This design is a nanobody, a small single-domain antibody, built against a SnoaL-like domain-containing protein from *Microvirga*. The structures are models, and every gain, loss or tie described below is likewise a computed estimate, not a measurement. Residues are numbered sequentially along each chain.

Target sequence: MGDPAEVRDQVLQALERFESLVAARDPALLSEFAEEADIRLVGSEASEVATGLTEVDALVHRFFGLPVQIRWEWRSRDVSFVGDIAWLFAQGEAVLSGEGTEQRVPYRMTGVLERRRNTWRWRHFHGSEPIADR

Starting nanobody: EVQLQASGGGLVQAGGSLRLSCAASRSIFLARRMGWYRQAPGKQRELVASISMLGSTKYPDSVKGRFAISRDNAENTVYLQMNSLKPEDTAVYYCNTELRGGEEFWGQGTQVTVSS

The two are predicted to dock like this:
Amino acid sequence: MGDPAEVRDQVLQALERFESLVAARDPALLSEFAEEADIRLVGSEASEVATGLTEVDALVHRFFGLPVQIRWEWRSRDVSFVGDIAWLFAQGEAVLSGEGTEQRVPYRMTGVLERRRNTWRWRHFHGSEPIADR
Amino acid sequence: EVQLQASGGGLVQAGGSLRLSCAASRSIFLARRMGWYRQAPGKQRELVASISMLGSTKYPDSVKGRFAISRDNAENTVYLQMNSLKPEDTAVYYCNTELRGGEEFWGQGTQVTVSS
């Protein structure tokens, strides 16, 4: 069993690394995922589902090719774990900016990470933009 | 605000082609979806084509294989290529953008008339 505070800190550091690489449009983002055939990166639109490193790389490349920067401002980040598997639920806003404009949208993210040799890698990143129902 | 201007309509014989353009007053890269809708007299407005930020497209069966939507972010313009036109395609065509968060903007329509 890991120290819960230590696991939480490590998982949040993995999220911060992920966010920094996205903001920088850095292709090293691919290295933050586990090297497994069943990893997933899932966005808000129906076509934004990538499974495995090749599809994740392609989806990331398409996003990085757009004149848009993405960052997040989280209001909450909840981490749970069992052994070497952690799951993260974060809520807040996605901030999309480019070409002199900025748009903020509500955002939820569920992540699953796996620890190997004291390093946490993403197995699943699923972000969504909740639709206002009122 | 996003202002949309549709153009490219006209009169065409059945079997012909037209290309509609929809120019946006500012960058469309933040649009969740952009689309073309049409409305014939006495009918409800219906989706004709849509395209997502990453290029995923949707078409109803009535136009699938004949119509193609595309977007050009450098020109802030979305296009509808209409081939094999039929008299039942006669309608006013409207372009639309939906921003993330659900806010929608509509252009003024352009008339397409297909004669037999």
């Amino acid at each position: 069993m890991g120290d819960p505070a230590e696991v939480r800190d490590q998982v949040l550091q993995a999220l911060e690394r992920f966010e920094s690489l996205v903001a920088a449009r850095d292709p090293a983002l691919l290295s933050e995922f586990a090297e497994e055939a069943d990893i997933r990166l899932v966005g808000s639109e129906a076509s934004e589902v990538a499974t495995g490193l090749t599809e994740v790389d392609a989806l990331v490349h398409r996003f990085f090719g757009l004149p848009v920067q993405i960052r997040w401002e989280w209001r909450s980040r909840d981490v749970s774990f069992v052994g070497d598997i952690a799951w993260l639920f974060a809520q807040g806003e996605a901030v999309l900016s480019g070409e002199g404009t900025e748009q903020r949208v509500p955002y939820r993210m569920t992540g699953v990470l796996e620890r190997r040799r004291n390093t946490w890698r993403w197995r699943h990143f699923h972000g969504s933009e909740p639709i206002a129902d009122r | 605000e996003v202002q949309l201007q549709a153009s490219g309509g006209g009169l065409v014989q059945a079997g012909g082609s037209l290309r509609l353009s929809c120019a946006a007053s500012r960058s469309i890269f933040l649009a969740r979806r952009m689309g073309w809708y049409r409305q014939a007299p006495g009918k409800q407005r219906e989706l004709v084509a849509s395209i997502s930020m990453l290029g995923s497209t949707k078409y109803p069966d009535s136009v699938k294989g004949r119509f193609a939507i595309s977007r050009d972010n450098a020109e802030n313009t979305v296009y509808l290529q209409m081939n094999s036109l039929k008299p039942e395609d006669t309608a006013v065509y409207y372009c639309n953008t939906e921003l993330r968060g659900g806010e929608e903007f509509w252009g003024q329509g352009t008339q397409v008339t297909v004669s037999s």

The nanobody sits on a patch of the target where greasy and acidic residues lie side by side. From its first loop (CDR1), Phe29 rests on the target's Val68, Ser97 and Gly98, Leu30 touches Leu96, and Ser27 hydrogen-bonds to Glu99. Arg32 and Arg33, also in CDR1, both form salt bridges with the target's Glu45. In the second loop (CDR2), Met53 leans on Leu66, while Leu54 nestles among Glu48, Arg62, Phe63 and Leu66. In the third (CDR3), Arg100 makes a salt bridge with Glu129, and its backbone hydrogen-bonds to Gln103. Each round changes one or two of the binder's residues and compares the result with the best design so far, the baseline.

The first mutation is Arg32→Lys in CDR1. This variant is predicted to bind on par with the baseline, which stays as it is. Arg32 packs on the target's Glu45 and forms a salt bridge with it; Lys32 keeps the packing, but the salt bridge is no longer seen. Lysine is still positively charged, which probably keeps it comfortable beside an acid.

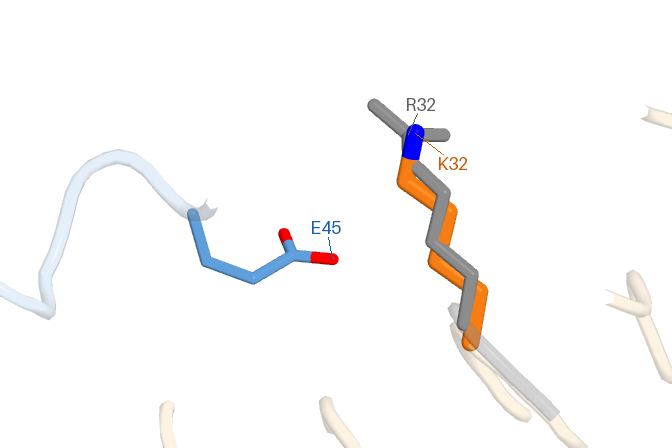
Close-up of Arg32→Lys, with the old side chain in gray, the new one in orange and the target's Glu45 in blue. Dashes in these pictures mark polar contacts in a single prediction; the discussion ignores those that don't recur across predictions.

Next comes Leu30→Val, also in CDR1. It would seem that this mutation leaves predicted affinity for the target where it was, so the baseline is kept. Leu30 rests on the target's Leu96, while the shorter Val30 touches Gln103 instead. Both side chains are greasy and neither is large, which may be why the swap matters so little.

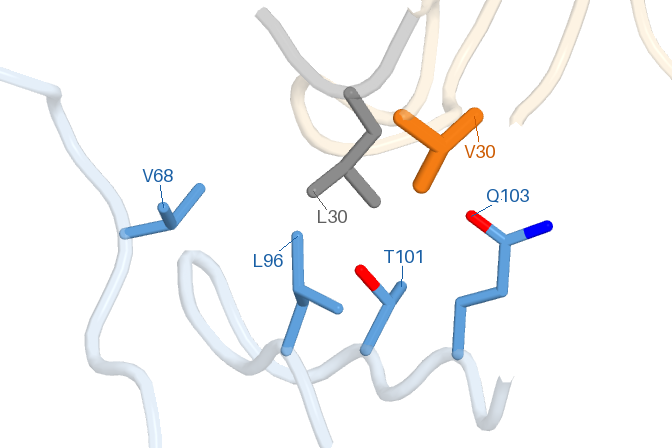
Close-up of Leu30→Val near the target's Val68, Leu96, Thr101 and Gln103.

The third round tries Phe29→Tyr. The likely effect is that predicted binding gets neither stronger nor weaker, and the baseline doesn't change. Phe29 lies against the target's Val68, Ser97 and Gly98; Tyr29 is modelled against Pro67 and Glu99. Tyrosine keeps the aromatic ring and adds a polar hydroxyl, so it can plausibly settle for this more mixed company.

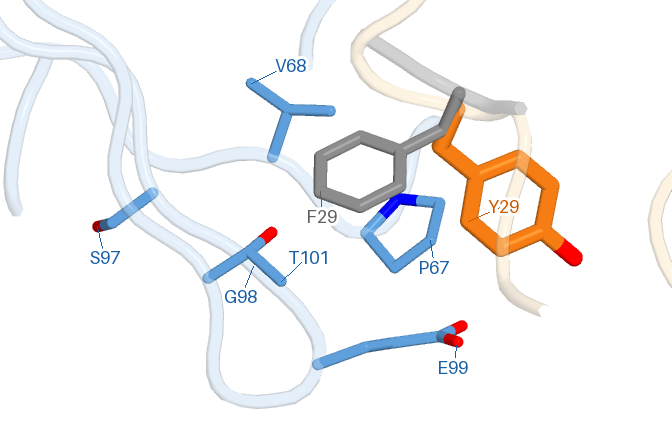
Close-up of Phe29→Tyr with the target's Pro67, Val68, Ser97, Gly98, Glu99 and Thr101.

Ser27→Ile is next, near the start of CDR1. What it does to predicted binding, relative to the baseline, is essentially nothing, and the baseline stands. Ser27 hydrogen-bonds to the target's Glu99, a bond isoleucine's side chain can't make, and Ile27 finds no lasting partner of its own. Elsewhere, the binder's Arg100 picks up packing on the target's Val105, which might offset the loss.

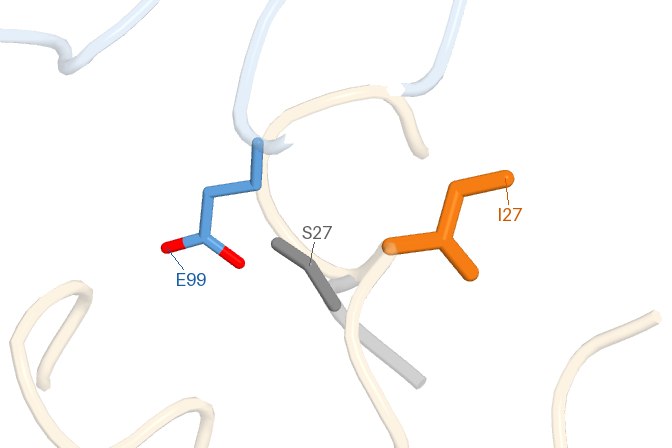
Close-up of Ser27→Ile beside the target's Glu99.

Now two mutations arrive together: Phe29→Tyr again, and Arg100→Pro in CDR3. The expected effect of the pair on target engagement is a reduction, so the baseline is retained. Neither new side chain can be placed with confidence. Because Phe29→Tyr alone came out neutral, suspicion falls on position 100, where uncharged proline can't replace arginine's salt bridge with the target's Glu129. The hydrogen bond from Arg100's backbone to Gln103 is also no longer assured.

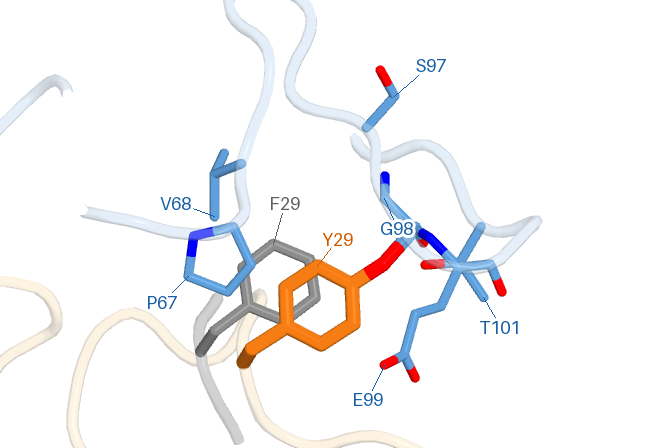
Close-up of Phe29→Tyr from the paired variant, with the target's Pro67, Val68, Ser97, Gly98, Glu99 and Thr101.

Another pair follows: Arg32→Lys with Leu54→Asn in CDR2. This variant is predicted to show weaker binding than the baseline, which is left alone. The model offers no reliable position for either new residue. Arg32→Lys was neutral by itself, so the loss more likely involves Leu54, which sits among the target's Glu48, Arg62, Phe63 and Leu66. Polar asparagine is probably a poor stand-in for leucine against Phe63 and Leu66.

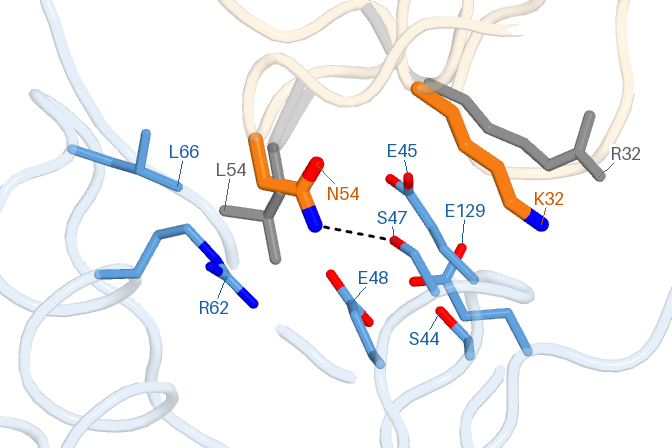
Close-up of Leu54→Asn and Arg32→Lys, with target residues including Glu45, Glu48, Arg62 and Leu66.

Ser52→Leu, in CDR2, is the next mutation. It would seem to leave predicted affinity for the target lower, and the baseline holds. Ser52 only grazes the target's Ser47, so there is little contact to lose, and the placement of Leu52 is uncertain. One guess is that a bulky greasy side chain is unwelcome beside polar Ser47 and charged Glu45.

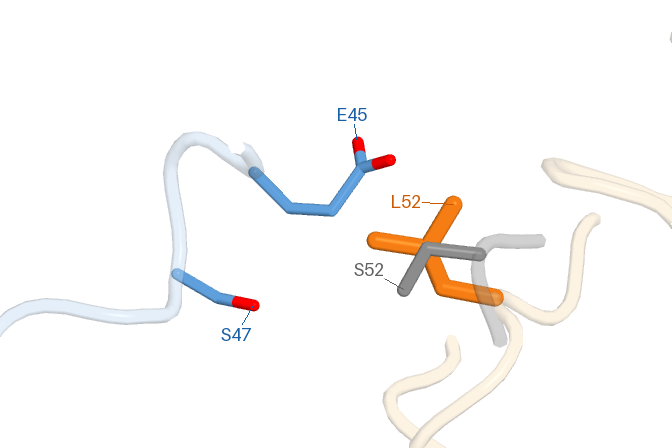
Close-up of Ser52→Leu near the target's Glu45 and Ser47.

A little further along CDR2, Ser56→Asp is tried. The likely effect is that predicted binding gets stronger, and this variant becomes the new baseline. Ser56 has only a glancing contact with the target's Ser47. Asp56 packs on Ser47, hydrogen-bonds to it and adds a salt bridge with Arg62. A negative charge facing a positive one is the natural explanation for the predicted gain.

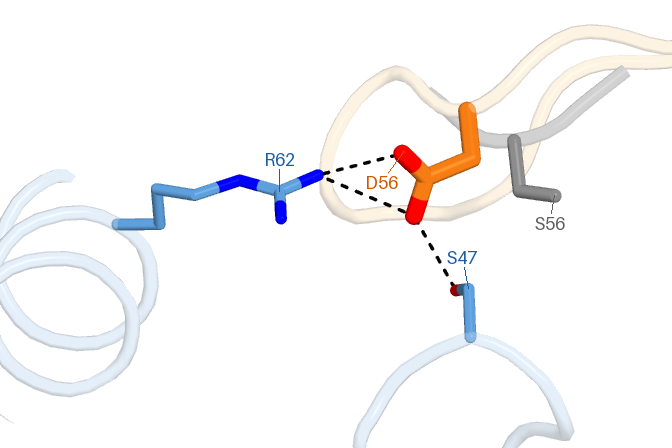
Close-up of Ser56→Asp with the target's Ser47 and Arg62.

With Asp56 in place, Arg32→Lys gets another look. What it does to predicted binding, relative to the new baseline, is again essentially nothing, so it isn't carried forward. Lys32 still packs on the target's Glu45 without the modelled salt bridge. Around it, the binder's Phe29 gains contact with Glu99 while its Asn73 loses contact with Pro67. As before, keeping a positive charge next to Glu45 seems to be enough.

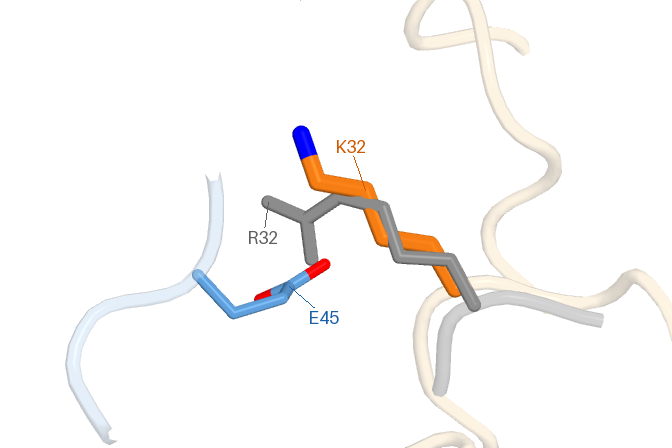
Close-up of Arg32→Lys, made on the Asp56 design, beside the target's Glu45.

The next pair is Phe29→Gln and Leu54→Phe. Their combined effect on target engagement is predicted to be a large reduction, and the baseline remains. In this baseline, Phe29 packs on the target's Val68, Leu96, Ser97, Gly98 and Thr101, while Leu54 packs on Glu48, Arg62, Phe63 and Leu66 and its backbone hydrogen-bonds to Arg62. Neither replacement has a dependable pose. Polar glutamine probably suits the greasy part of this surface badly, and phenylalanine may be too big for leucine's place, but the two effects can't be separated.

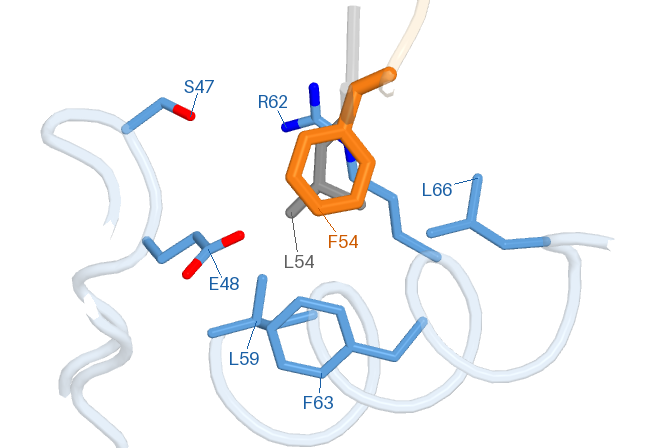
Close-up of Leu54→Phe with the target's Ser47, Glu48, Leu59, Arg62, Phe63 and Leu66.

Phe29→Leu and Ser52→Glu come next, together. This variant is predicted to show stronger binding than the baseline, and it takes over that role. Leu29 packs on the target's Pro67, Val68, Gly98 and Glu99. Glu52 hydrogen-bonds to Ser47, although it also sits uncomfortably close to two like charges, Glu45 and Glu48. The whole pose shifts: Ser27 and Leu30 gain contact with Thr101, Leu30 also reaches Glu102, and Asn73 lets go of Pro67. The contacts don't reveal which mutation deserves the credit.

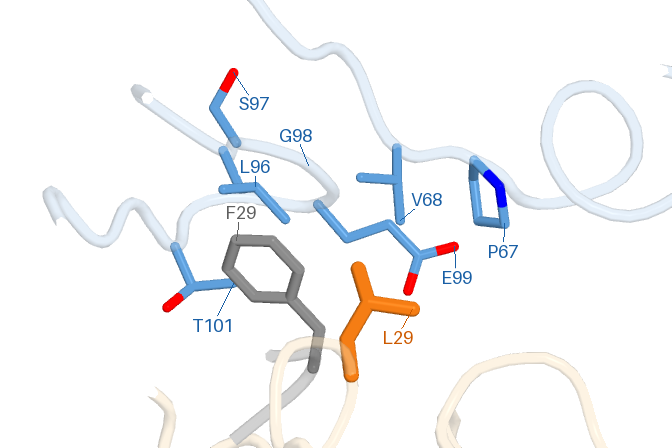
Close-up of Phe29→Leu with target residues including Pro67, Val68, Leu96, Gly98 and Glu99.

Lys58→Asn, at the far end of CDR2, follows. It would seem to leave predicted affinity where it was, so the baseline keeps its lysine. Neither residue makes a lasting contact with the target, which fits a flat result. The binder's Arg100 does gain a salt bridge with Glu45, with no visible benefit.

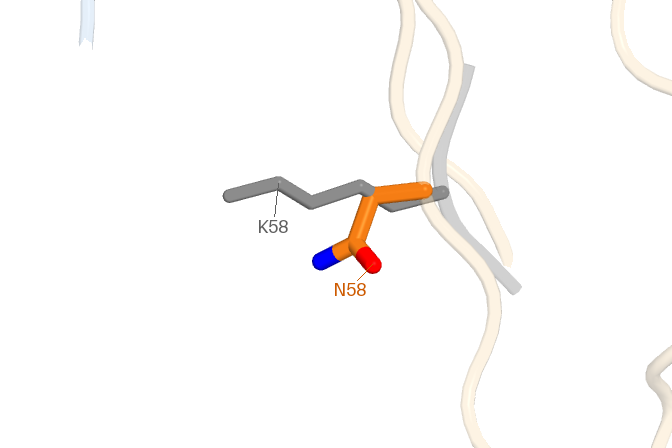
Close-up of Lys58→Asn, where no target residue is close enough to be drawn.

Arg32→Lys returns, this time alongside Arg100→His. The likely effect is that predicted binding gets neither stronger nor weaker, and the baseline is unchanged. Lys32 now keeps both the packing and the salt bridge with the target's Glu45. His100 still packs on Leu96 and Gln103, its backbone still hydrogen-bonds to Gln103, and a hydrogen bond to Glu129 takes the place of arginine's salt bridge. Histidine is polar enough to remain a plausible partner for that acid.

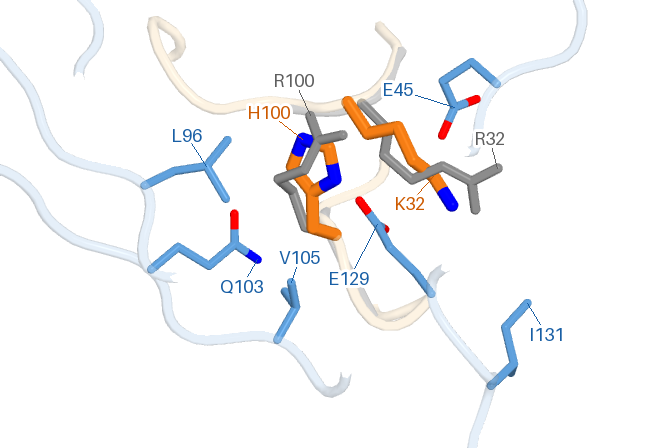
Close-up of Arg100→His and Arg32→Lys, with target residues including Glu45, Leu96, Gln103 and Glu129.

Arg33→His and Arg100→Lys are then paired. What they do to predicted binding, relative to the baseline, is reduce it, so neither is kept. His33 loses arginine's salt bridge with the target's Glu45. Lys100 reaches both Glu45 and Glu129, but the backbone hydrogen bond to Gln103 disappears. Those two losses could explain the drop, though their shares can't be told apart.

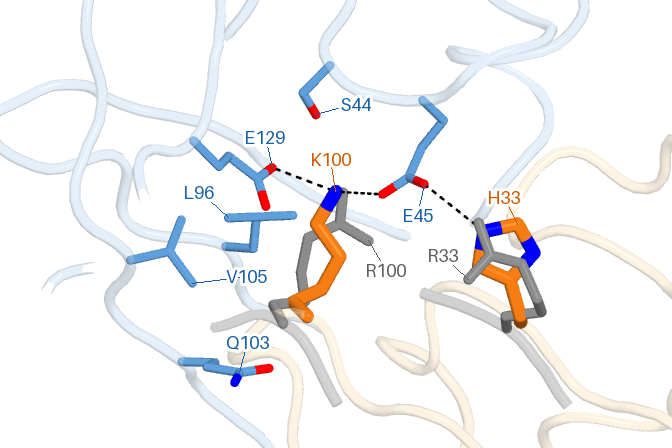
Close-up of Arg100→Lys and Arg33→His, with target residues including Glu45, Leu96, Gln103 and Glu129.

Back at the start of CDR1, the mutation is Ser27→Tyr. Its expected effect on target engagement is a reduction, and the baseline stays put. Ser27 packs only on the target's Thr101. Tyr27 does more locally: it hydrogen-bonds to the backbone of Pro67 and packs on Gly98, Glu99 and Thr101. Yet Leu29 loses its hold on Gly98 and Glu99, and Arg33 loses its salt bridge with Glu45. The bulky ring may simply crowd its neighbors.

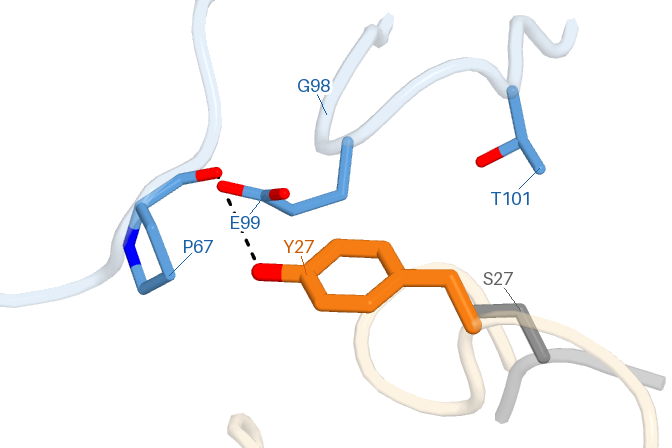
Close-up of Ser27→Tyr with the target's Pro67, Gly98, Glu99 and Thr101.

Met53→Phe, in CDR2, is the mutation in the following round. This variant is predicted to show stronger binding than the baseline, and it is carried forward. Met53 packs on the target's Phe63 and Leu66; Phe53 keeps both and adds Val68. Glu52 loses its packing on Glu45, and Leu54 its contact with Leu66. A broad aromatic side chain seems well suited to this greasy patch.

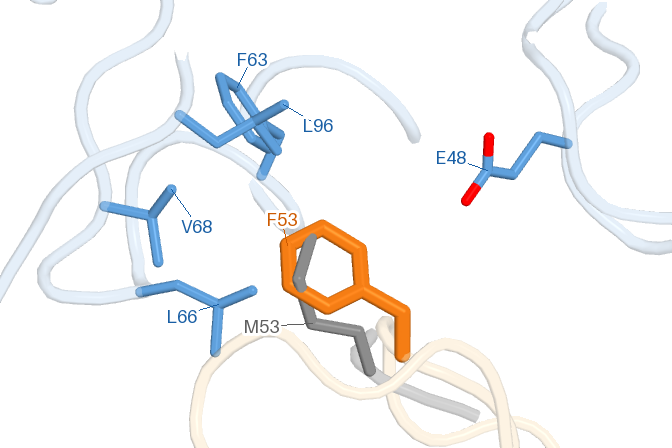
Close-up of Met53→Phe with the target's Glu48, Phe63, Leu66, Val68 and Leu96.

That variant is the best design overall, predicted to be far better than the start. It carries Phe29→Leu, Ser52→Glu, Met53→Phe and Ser56→Asp, and the model is moderately confident in its interface.

Final nanobody: EVQLQASGGGLVQAGGSLRLSCAASRSILLARRMGWYRQAPGKQRELVASIEFLGDTKYPDSVKGRFAISRDNAENTVYLQMNSLKPEDTAVYYCNTELRGGEEFWGQGTQVTVSS

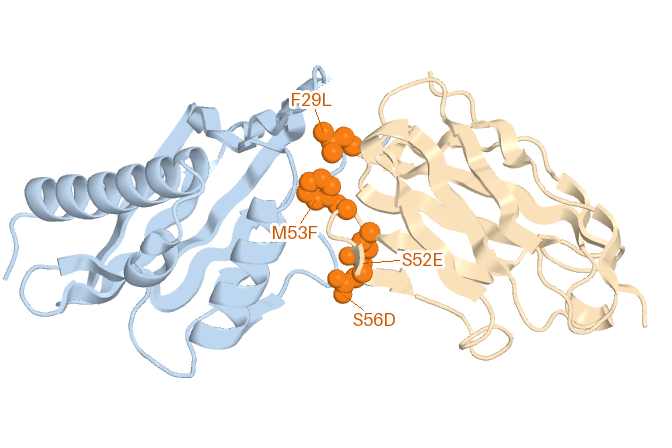
The whole final complex, with the target in pale blue, the binder in pale orange and the side chains that differ from the start shown as orange spheres.

So what does this target want from a binder? The predictions favor a greasy center with well-placed charges around it. Position 53 suits a large aromatic that can cover the target's Phe63, Leu66 and Val68. Position 54 seems to want leucine, since asparagine and phenylalanine both appeared in variants predicted to be weaker, though never alone. Position 29 accepts phenylalanine or tyrosine, and leucine features in a pair predicted to help; glutamine appears only in the variant that fell furthest. Position 30 tolerates either leucine or valine.

Around that center, position 56 favors an acid that can pair with the target's Arg62. Positive charge suits position 32, facing Glu45, and arginine looks like the safer choice at 33. At 100, arginine or histidine can serve Glu129 while the backbone holds Gln103; proline looks risky, and lysine is doubtful. Position 52 appears to prefer a polar residue to leucine, but glutamate's own contribution remains untested. Position 27 tolerates serine or isoleucine, but tyrosine there is predicted to cost binding despite its extra contacts. Position 58 seems to matter little.